# Fitting a nanobody to a CENP-V/GFA domain

How does a binder grip a surface that is partly polar and partly oily? This site, on a CENP-V/GFA domain-containing protein from Pseudomonadota, sets a strand's backbone and charged side chains beside hydrophobic residues and a cysteine-bearing loop. Its partner here is a 125-residue nanobody. None of the designs has been made or tested, so every structure and binding outcome is computed.

Target sequence: MPVKWVAHCHCTRCRRAHGAAFVTWVGMEEARVGIEDPEGALRWHVAVGGGQRGFCSHCGSPMLFKGERWPGELHIARALFTDALEQLPQAHAYYDTHVDWFEVGDALPKKPAPEA

Starting nanobody: QVQLQESGGGLVQAGGSLRLSCTTSGFTSNISKISWFRQAPGEEREFVGAIRLSGGSTDYADSVKGRFTISRDNAKNTFYLQMNSLKTEDTAVYYCAAHGYLFSHPGIMIYIIYWGQGTQVTVSS

This is the structural model for those sequences.
Amino acid sequence: MPVKWVAHCHCTRCRRAHGAAFVTWVGMEEARVGIEDPEGALRWHVAVGGGQRGFCSHCGSPMLFKGERWPGELHIARALFTDALEQLPQAHAYYDTHVDWFEVGDALPKKPAPEA
Amino acid sequence: QVQLQESGGGLVQAGGSLRLSCTTSGFTSNISKISWFRQAPGEEREFVGAIRLSGGSTDYADSVKGRFTISRDNAKNTFYLQMNSLKTEDTAVYYCAAHGYLFSHPGIMIYIIYWGQGTQVTVSS
Repeated sequence: MPVKWVAHCHCTRCRRAHGAAFVTWVGMEEARVGIEDPEGALRWHVAVGGGQRGFCSHCGSPMLFKGERWPGELHIARALFTDALEQLPQAHAYYDTHVDWFEVGDALPKKPAPEA
Repeated sequence: QVQLQESGGGLVQAGGSLRLSCTTSGFTSNISKISWFRQAPGEEREFVGAIRLSGGSTDYADSVKGRFTISRDNAKNTFYLQMNSLKTEDTAVYYCAAHGYLFSHPGIMIYIIYWGQGTQVTVSS
């Protein structure tokens, strides 16, 4: 499976969008991903700042992300995958905004937000 | 890793026939469908037809219905595109592609497309 990367995102925007302590994303080349949506259930929300979040309008499930910082990439929420994915998470991204009521138990690198 | 390799392309006269092969390897259980696409110079890639791995049902673009047939040989891990009654407008690079579901959601299916390298078909008048 042509996965570019897998990481846990602790940024406040992902926490808000998913109502979660963090979101595990699978980074894919957008050109290698197909979407079949004959009923038009997939909708996109464009956030202030330009990030785009795809969700199901029938059930509200947040599913996809793309942004200008990752040109040509589509990010897919790992928790939605039904099958095993050989590639495991590699890092905690945006860890400077992690919640203070939950501690990760792994030894993965903890990276802050990219410098401005 | 999932790999596809097309073969059998070439030059054929209008009205003739040609059979393309798509040899496959590394398929995982999430591969659900094999499709054929074609692309003429300066045009977007166009759907030709597909076969579902479960049940073997097929689907074809209107432009090729009745002339093209997709089949498979499980023993050889090979899919075929039989092209009959060829027309000059069928000239294109033909690609096979495998579709691997990542997950399905009610009404929304997200999948990986694994492309072959393509084979040229040229139909002369």

Numbering is sequential along each chain and follows no antibody scheme. In the starting model, the binder's CDR3 loop supplies most contacts, hydrogen bonding to the target backbone at R32, G34 and E36. Each substitution is made in the incumbent, the best nanobody design so far.

## P to R at position 106

What's the binding verdict on this CDR3 substitution?

Prediction: Favorable, with stronger binding expected.

Proline only grazes target H58, whereas arginine rests against target C56. The binder's neighboring H105 also gains contact with target S61, suggesting a better fit along this loop. R106 is carried forward.

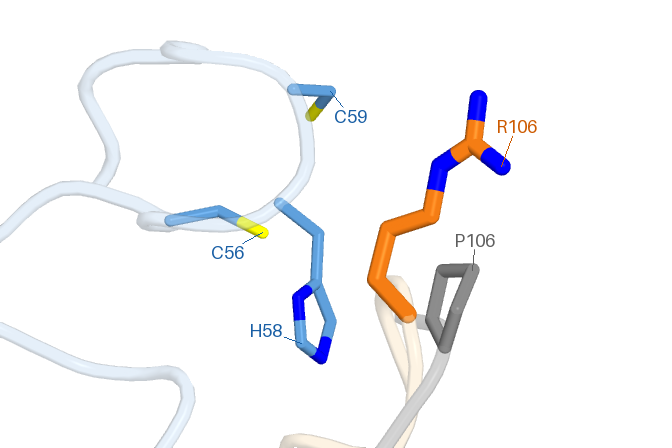
P to R at position 106, with the old side chain gray, the new one orange, and target C56, H58 and C59 blue. The close-ups each come from a single predicted structure, whose polar contacts are dashed; the text goes by what most predictions agree on, which may be fewer bonds.

## M to R at position 109

Does arginine at this CDR3 position leave affinity intact?

Prediction: Yes, modelled affinity is about the same.

Both residues form a backbone hydrogen bond with target E36. Arginine trades methionine's packing against that glutamate for a salt bridge, with no evident net benefit. The incumbent keeps M109.

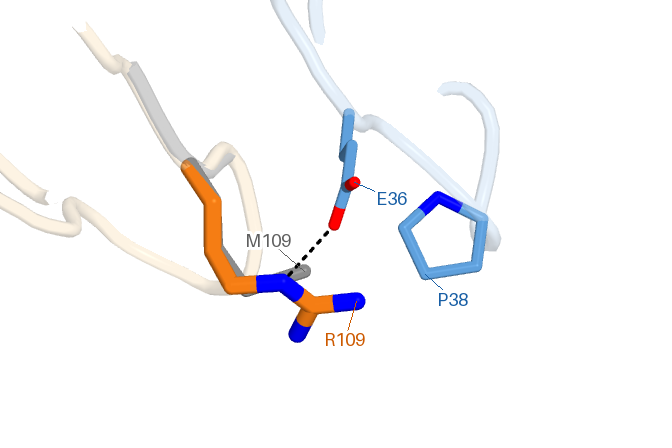
M to R at position 109, with target E36 and P38.

## G to E at position 100

Is this CDR3 substitution neutral for binding?

Prediction: No, it is computed to be beneficial.

Neither residue touches the target consistently, although binder M109 gains contact with target P38. Replacing a flexible glycine may steady the loop, but the contacts do not establish that. E100 joins the incumbent.

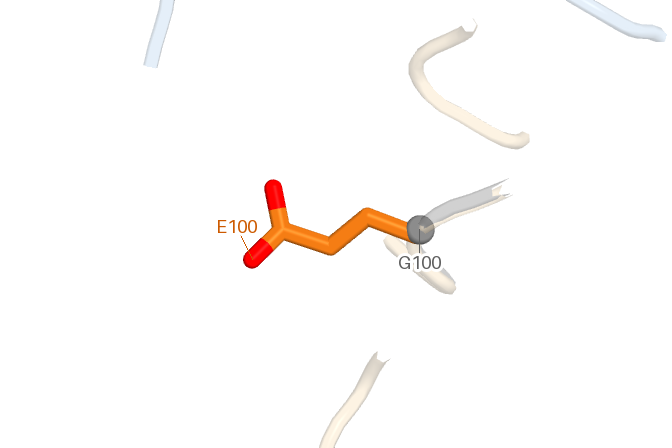
G to E at position 100, with no target residue near enough to draw.

## F to V at position 103

Does the valine design outperform the incumbent?

Prediction: No, it is expected to bind more weakly.

Phenylalanine in CDR3 lies against target I76, L80 and F81. Valine keeps the latter two but loses I76, while contacts elsewhere both form and break, making the cause hard to isolate. F103 stays.

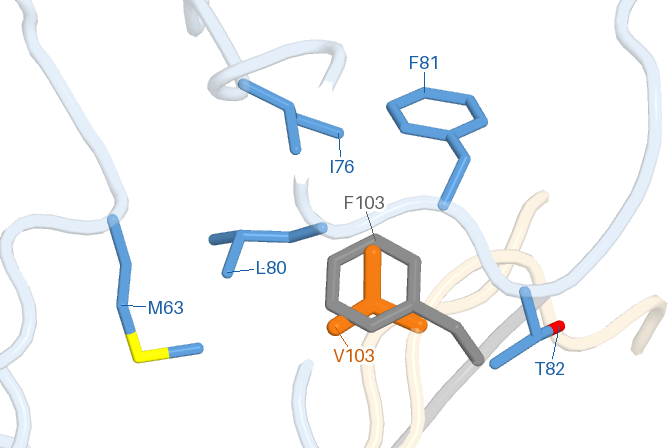
F to V at position 103, with target I76, L80 and F81.

## I to P at position 113

How does binding fare with proline near the end of CDR3?

Prediction: Unfavorably, as modelled binding weakens.

Isoleucine lies along target R32, V33 and G34 and makes a backbone hydrogen bond with R32. Proline loses that bond and only skims the segment, probably because its ring constrains the backbone and leaves no amide hydrogen to donate. I113 stays.

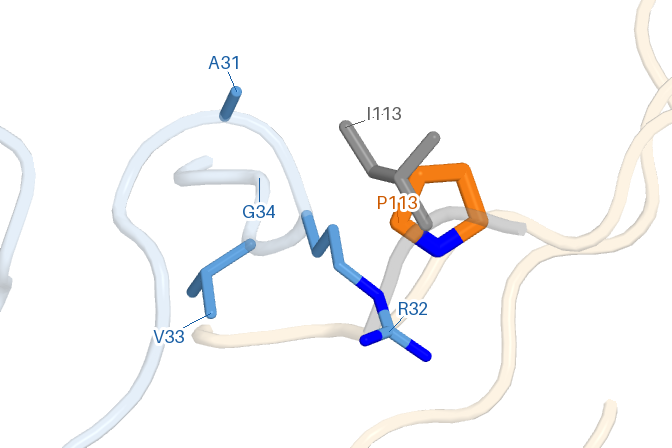
I to P at position 113, with target R32, V33 and G34.

## L to P at position 102

Does affinity hold steady with proline at this CDR3 position?

Prediction: No, predicted affinity drops sharply.

Both residues touch target M1 and F81, so their direct partners do not explain the large loss. Proline may distort the loop, as binder H105, M109 and I113 each lose a contact. The incumbent keeps L102.

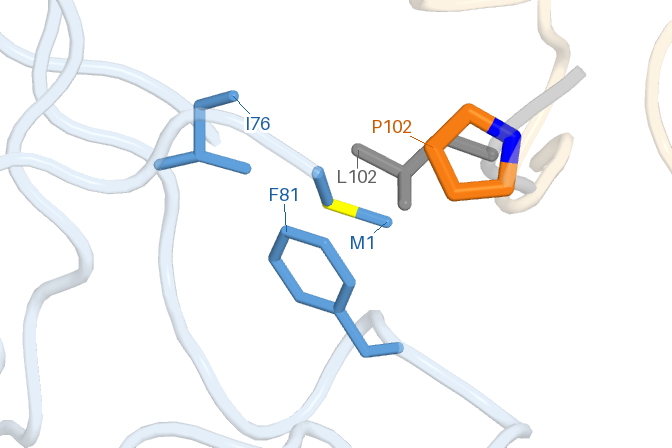
L to P at position 102, with target M1, I76 and F81.

## I to E at position 112

Is glutamate here a neutral change for binding?

Prediction: No, it is expected to be detrimental.

This CDR3 isoleucine nestles against target M1, P2 and M28, while glutamate retains only P2. A carboxylate likely suits these nonpolar neighbors poorly, since they cannot replace the water it sheds. I112 stays.

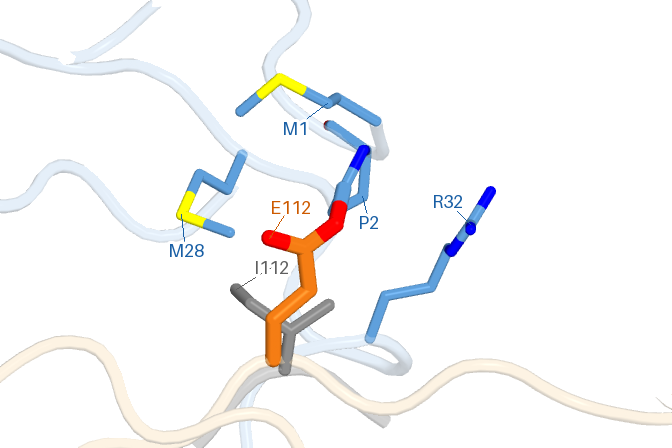
I to E at position 112, with target M1, P2 and M28.

## M to R at position 109, alongside E100

With E100 now in the binder, does arginine outperform the incumbent's methionine?

Prediction: No, computed binding is on par.

The backbone bond to target E36 persists, but methionine's packing with target E36 and P38 disappears, and no salt bridge forms this time. The backbone seems to matter more here than the side chain. M109 stays.

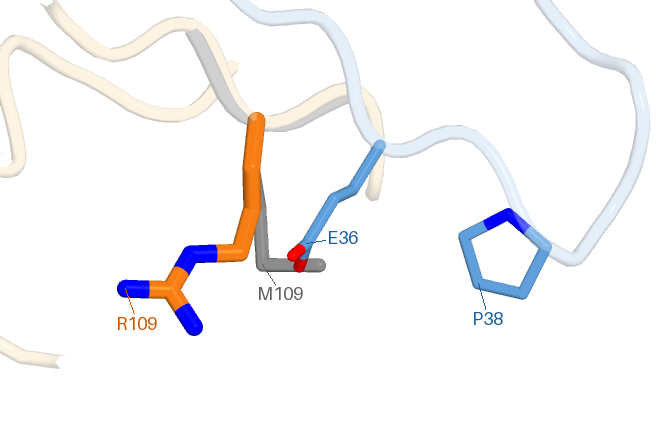
M to R at position 109, with target E36 and P38.

## L to F at position 102

What's the binding verdict on an aromatic ring here?

Prediction: Unfavorable, with weaker binding expected.

Leucine touches target M1 and F81. Phenylalanine keeps F81, gives up M1 and reaches target V3, M28, I76 and L85. Meanwhile, binder H105, M109 and I110 lose existing contacts, so the ring may fit at the expense of the surrounding loop. L102 stays.

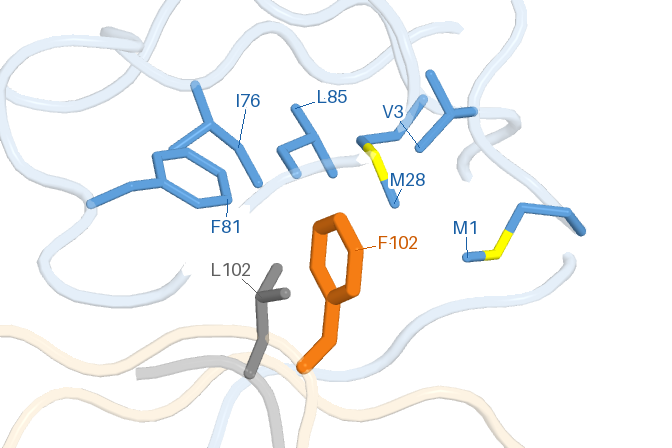
L to F at position 102, with target M1, V3, M28, I76, F81 and L85.

## S to Y at position 32

Does this CDR1 substitution leave affinity unchanged?

Prediction: No, modelled affinity increases.

Serine has no lasting contact with the target. The longer tyrosine leans against target E36 and hydrogen bonds to it, while binder Y111 gains contact with target I35. Either change could contribute. Y32 is carried forward.

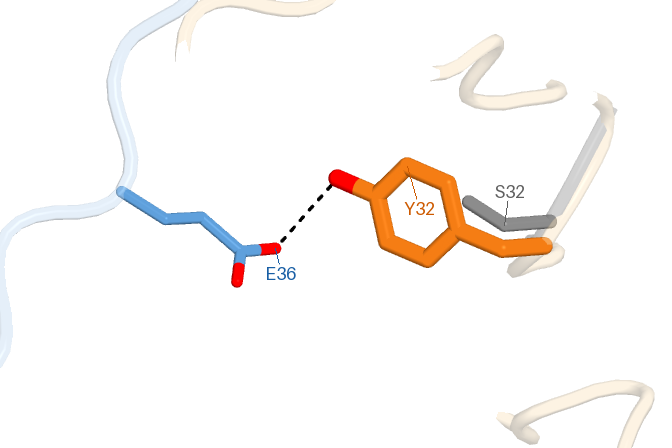
S to Y at position 32, with target E36.

## Y to K at position 32

Is exchanging that tyrosine for lysine neutral?

Prediction: Yes, computed binding is about the same.

Despite its positive charge, lysine makes no steady contact with target E36. Tyrosine's hydrogen bond and packing vanish without a clear penalty, so they may not explain the previous gain. The incumbent keeps Y32.

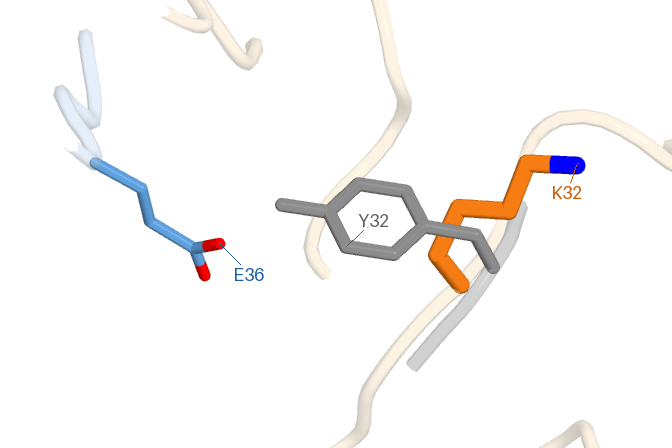
Y to K at position 32, with target E36.

## I to P at position 113, alongside Y32

Does the proline design beat the incumbent now that the binder carries Y32?

Prediction: No, its predicted binding is weaker.

Isoleucine's backbone bond to target R32 is again lost, leaving only glancing contact with target R32, V33 and G34. The repeat supports the inference that backbone pairing matters here. I113 stays.

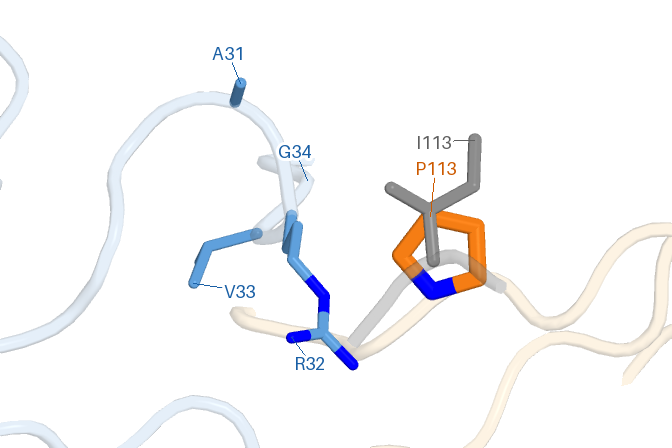
I to P at position 113, with target R32, V33 and G34.

## Y to F at position 111

How does binding respond to removing this CDR3 hydroxyl?

Prediction: No real change is expected.

Phenylalanine preserves tyrosine's backbone bond to target G34 and its packing along target G34, I35 and E36. The hydroxyl appears dispensable, but removing it brings no advantage, so Y111 stays.

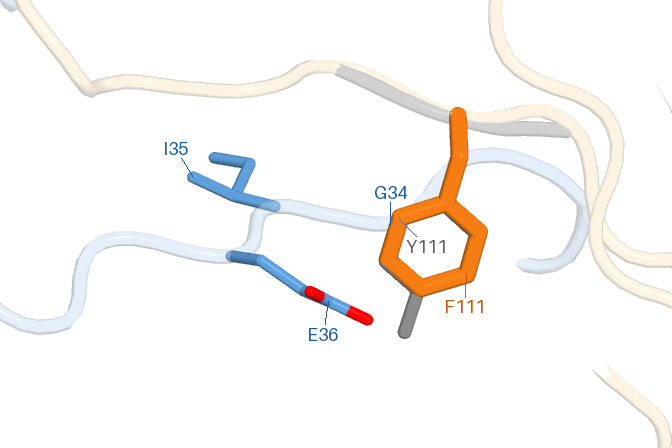
Y to F at position 111, with target G34, I35 and E36.

## I to Q at position 110

Does glutamine at this CDR3 position leave affinity intact?

Prediction: No, computed affinity falls steeply.

Isoleucine sits against target I35, and glutamine touches both I35 and target I76. That wider reach probably places a polar amide among hydrophobic strand residues, whose side chains offer it no hydrogen bonds. I110 stays.

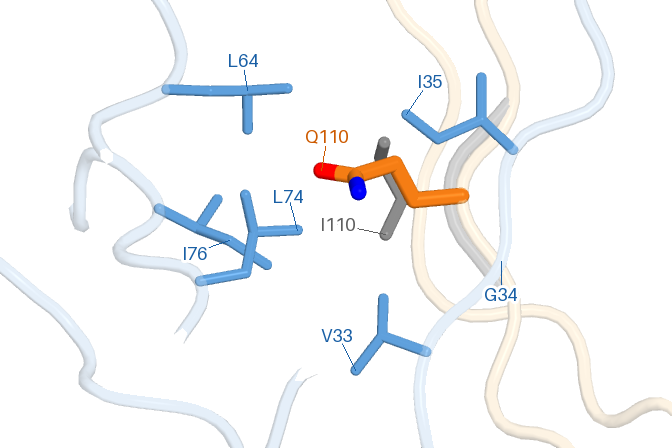
I to Q at position 110, with target I35, L64, L74 and I76.

## F to G at position 103

Is removing this side chain neutral for binding?

Prediction: Yes, modelled binding is roughly unchanged.

Glycine gives up the ring's packing with target I76, L80 and F81, and merely brushes F81. Binder I110 picks up target I76 and F81, perhaps compensating in a way the valine design does not. Side chain size alone cannot explain both results. F103 stays.

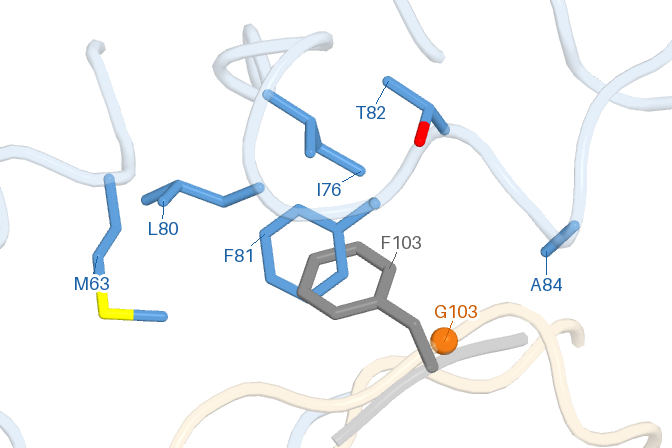
F to G at position 103, with target I76, L80 and F81.

## What this target wants from a binder

The best design overall combines S to Y at position 32, G to E at position 100 and P to R at position 106. It is predicted to bind far better than the starting nanobody, and its interface is modelled with confidence.

Final nanobody: QVQLQESGGGLVQAGGSLRLSCTTSGFTSNIYKISWFRQAPGEEREFVGAIRLSGGSTDYADSVKGRFTISRDNAKNTFYLQMNSLKTEDTAVYYCAAHEYLFSHRGIMIYIIYWGQGTQVTVSS

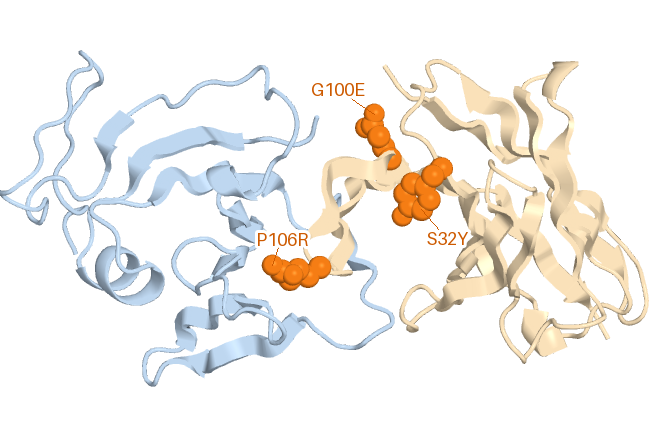
The final complex, with the target pale blue, the binder pale orange, and the substituted binder side chains Y32, E100 and R106 as orange spheres.

The predictions favor a CDR3 whose backbone at positions 109, 111 and 113 pairs with target E36, G34 and R32, respectively. Methionine or arginine serves at 109, and tyrosine or phenylalanine at 111. The intervening positions, 110 and 112, favor hydrophobic isoleucine, facing target I35 and the target's N terminus. Leucine is the best residue tried at 102, while 103 accepts phenylalanine or glycine.

At the target's cysteine-bearing loop, the models prefer arginine to proline at binder position 106, beside binder H105 and I108. Target E36 draws salt bridges from binder K33 and R52, though the importance of these four unchanged binder residues is untested. Tyrosine or lysine suits binder position 32, and glutamate is favored over glycine at 100 even without steady contact.

The predictions argue against proline at binder positions 102 and 113, phenylalanine at 102, valine at 103, polar glutamine at 110 and charged glutamate at 112. They favor preserving backbone pairing and matching nonpolar surfaces over simply touching more of the target.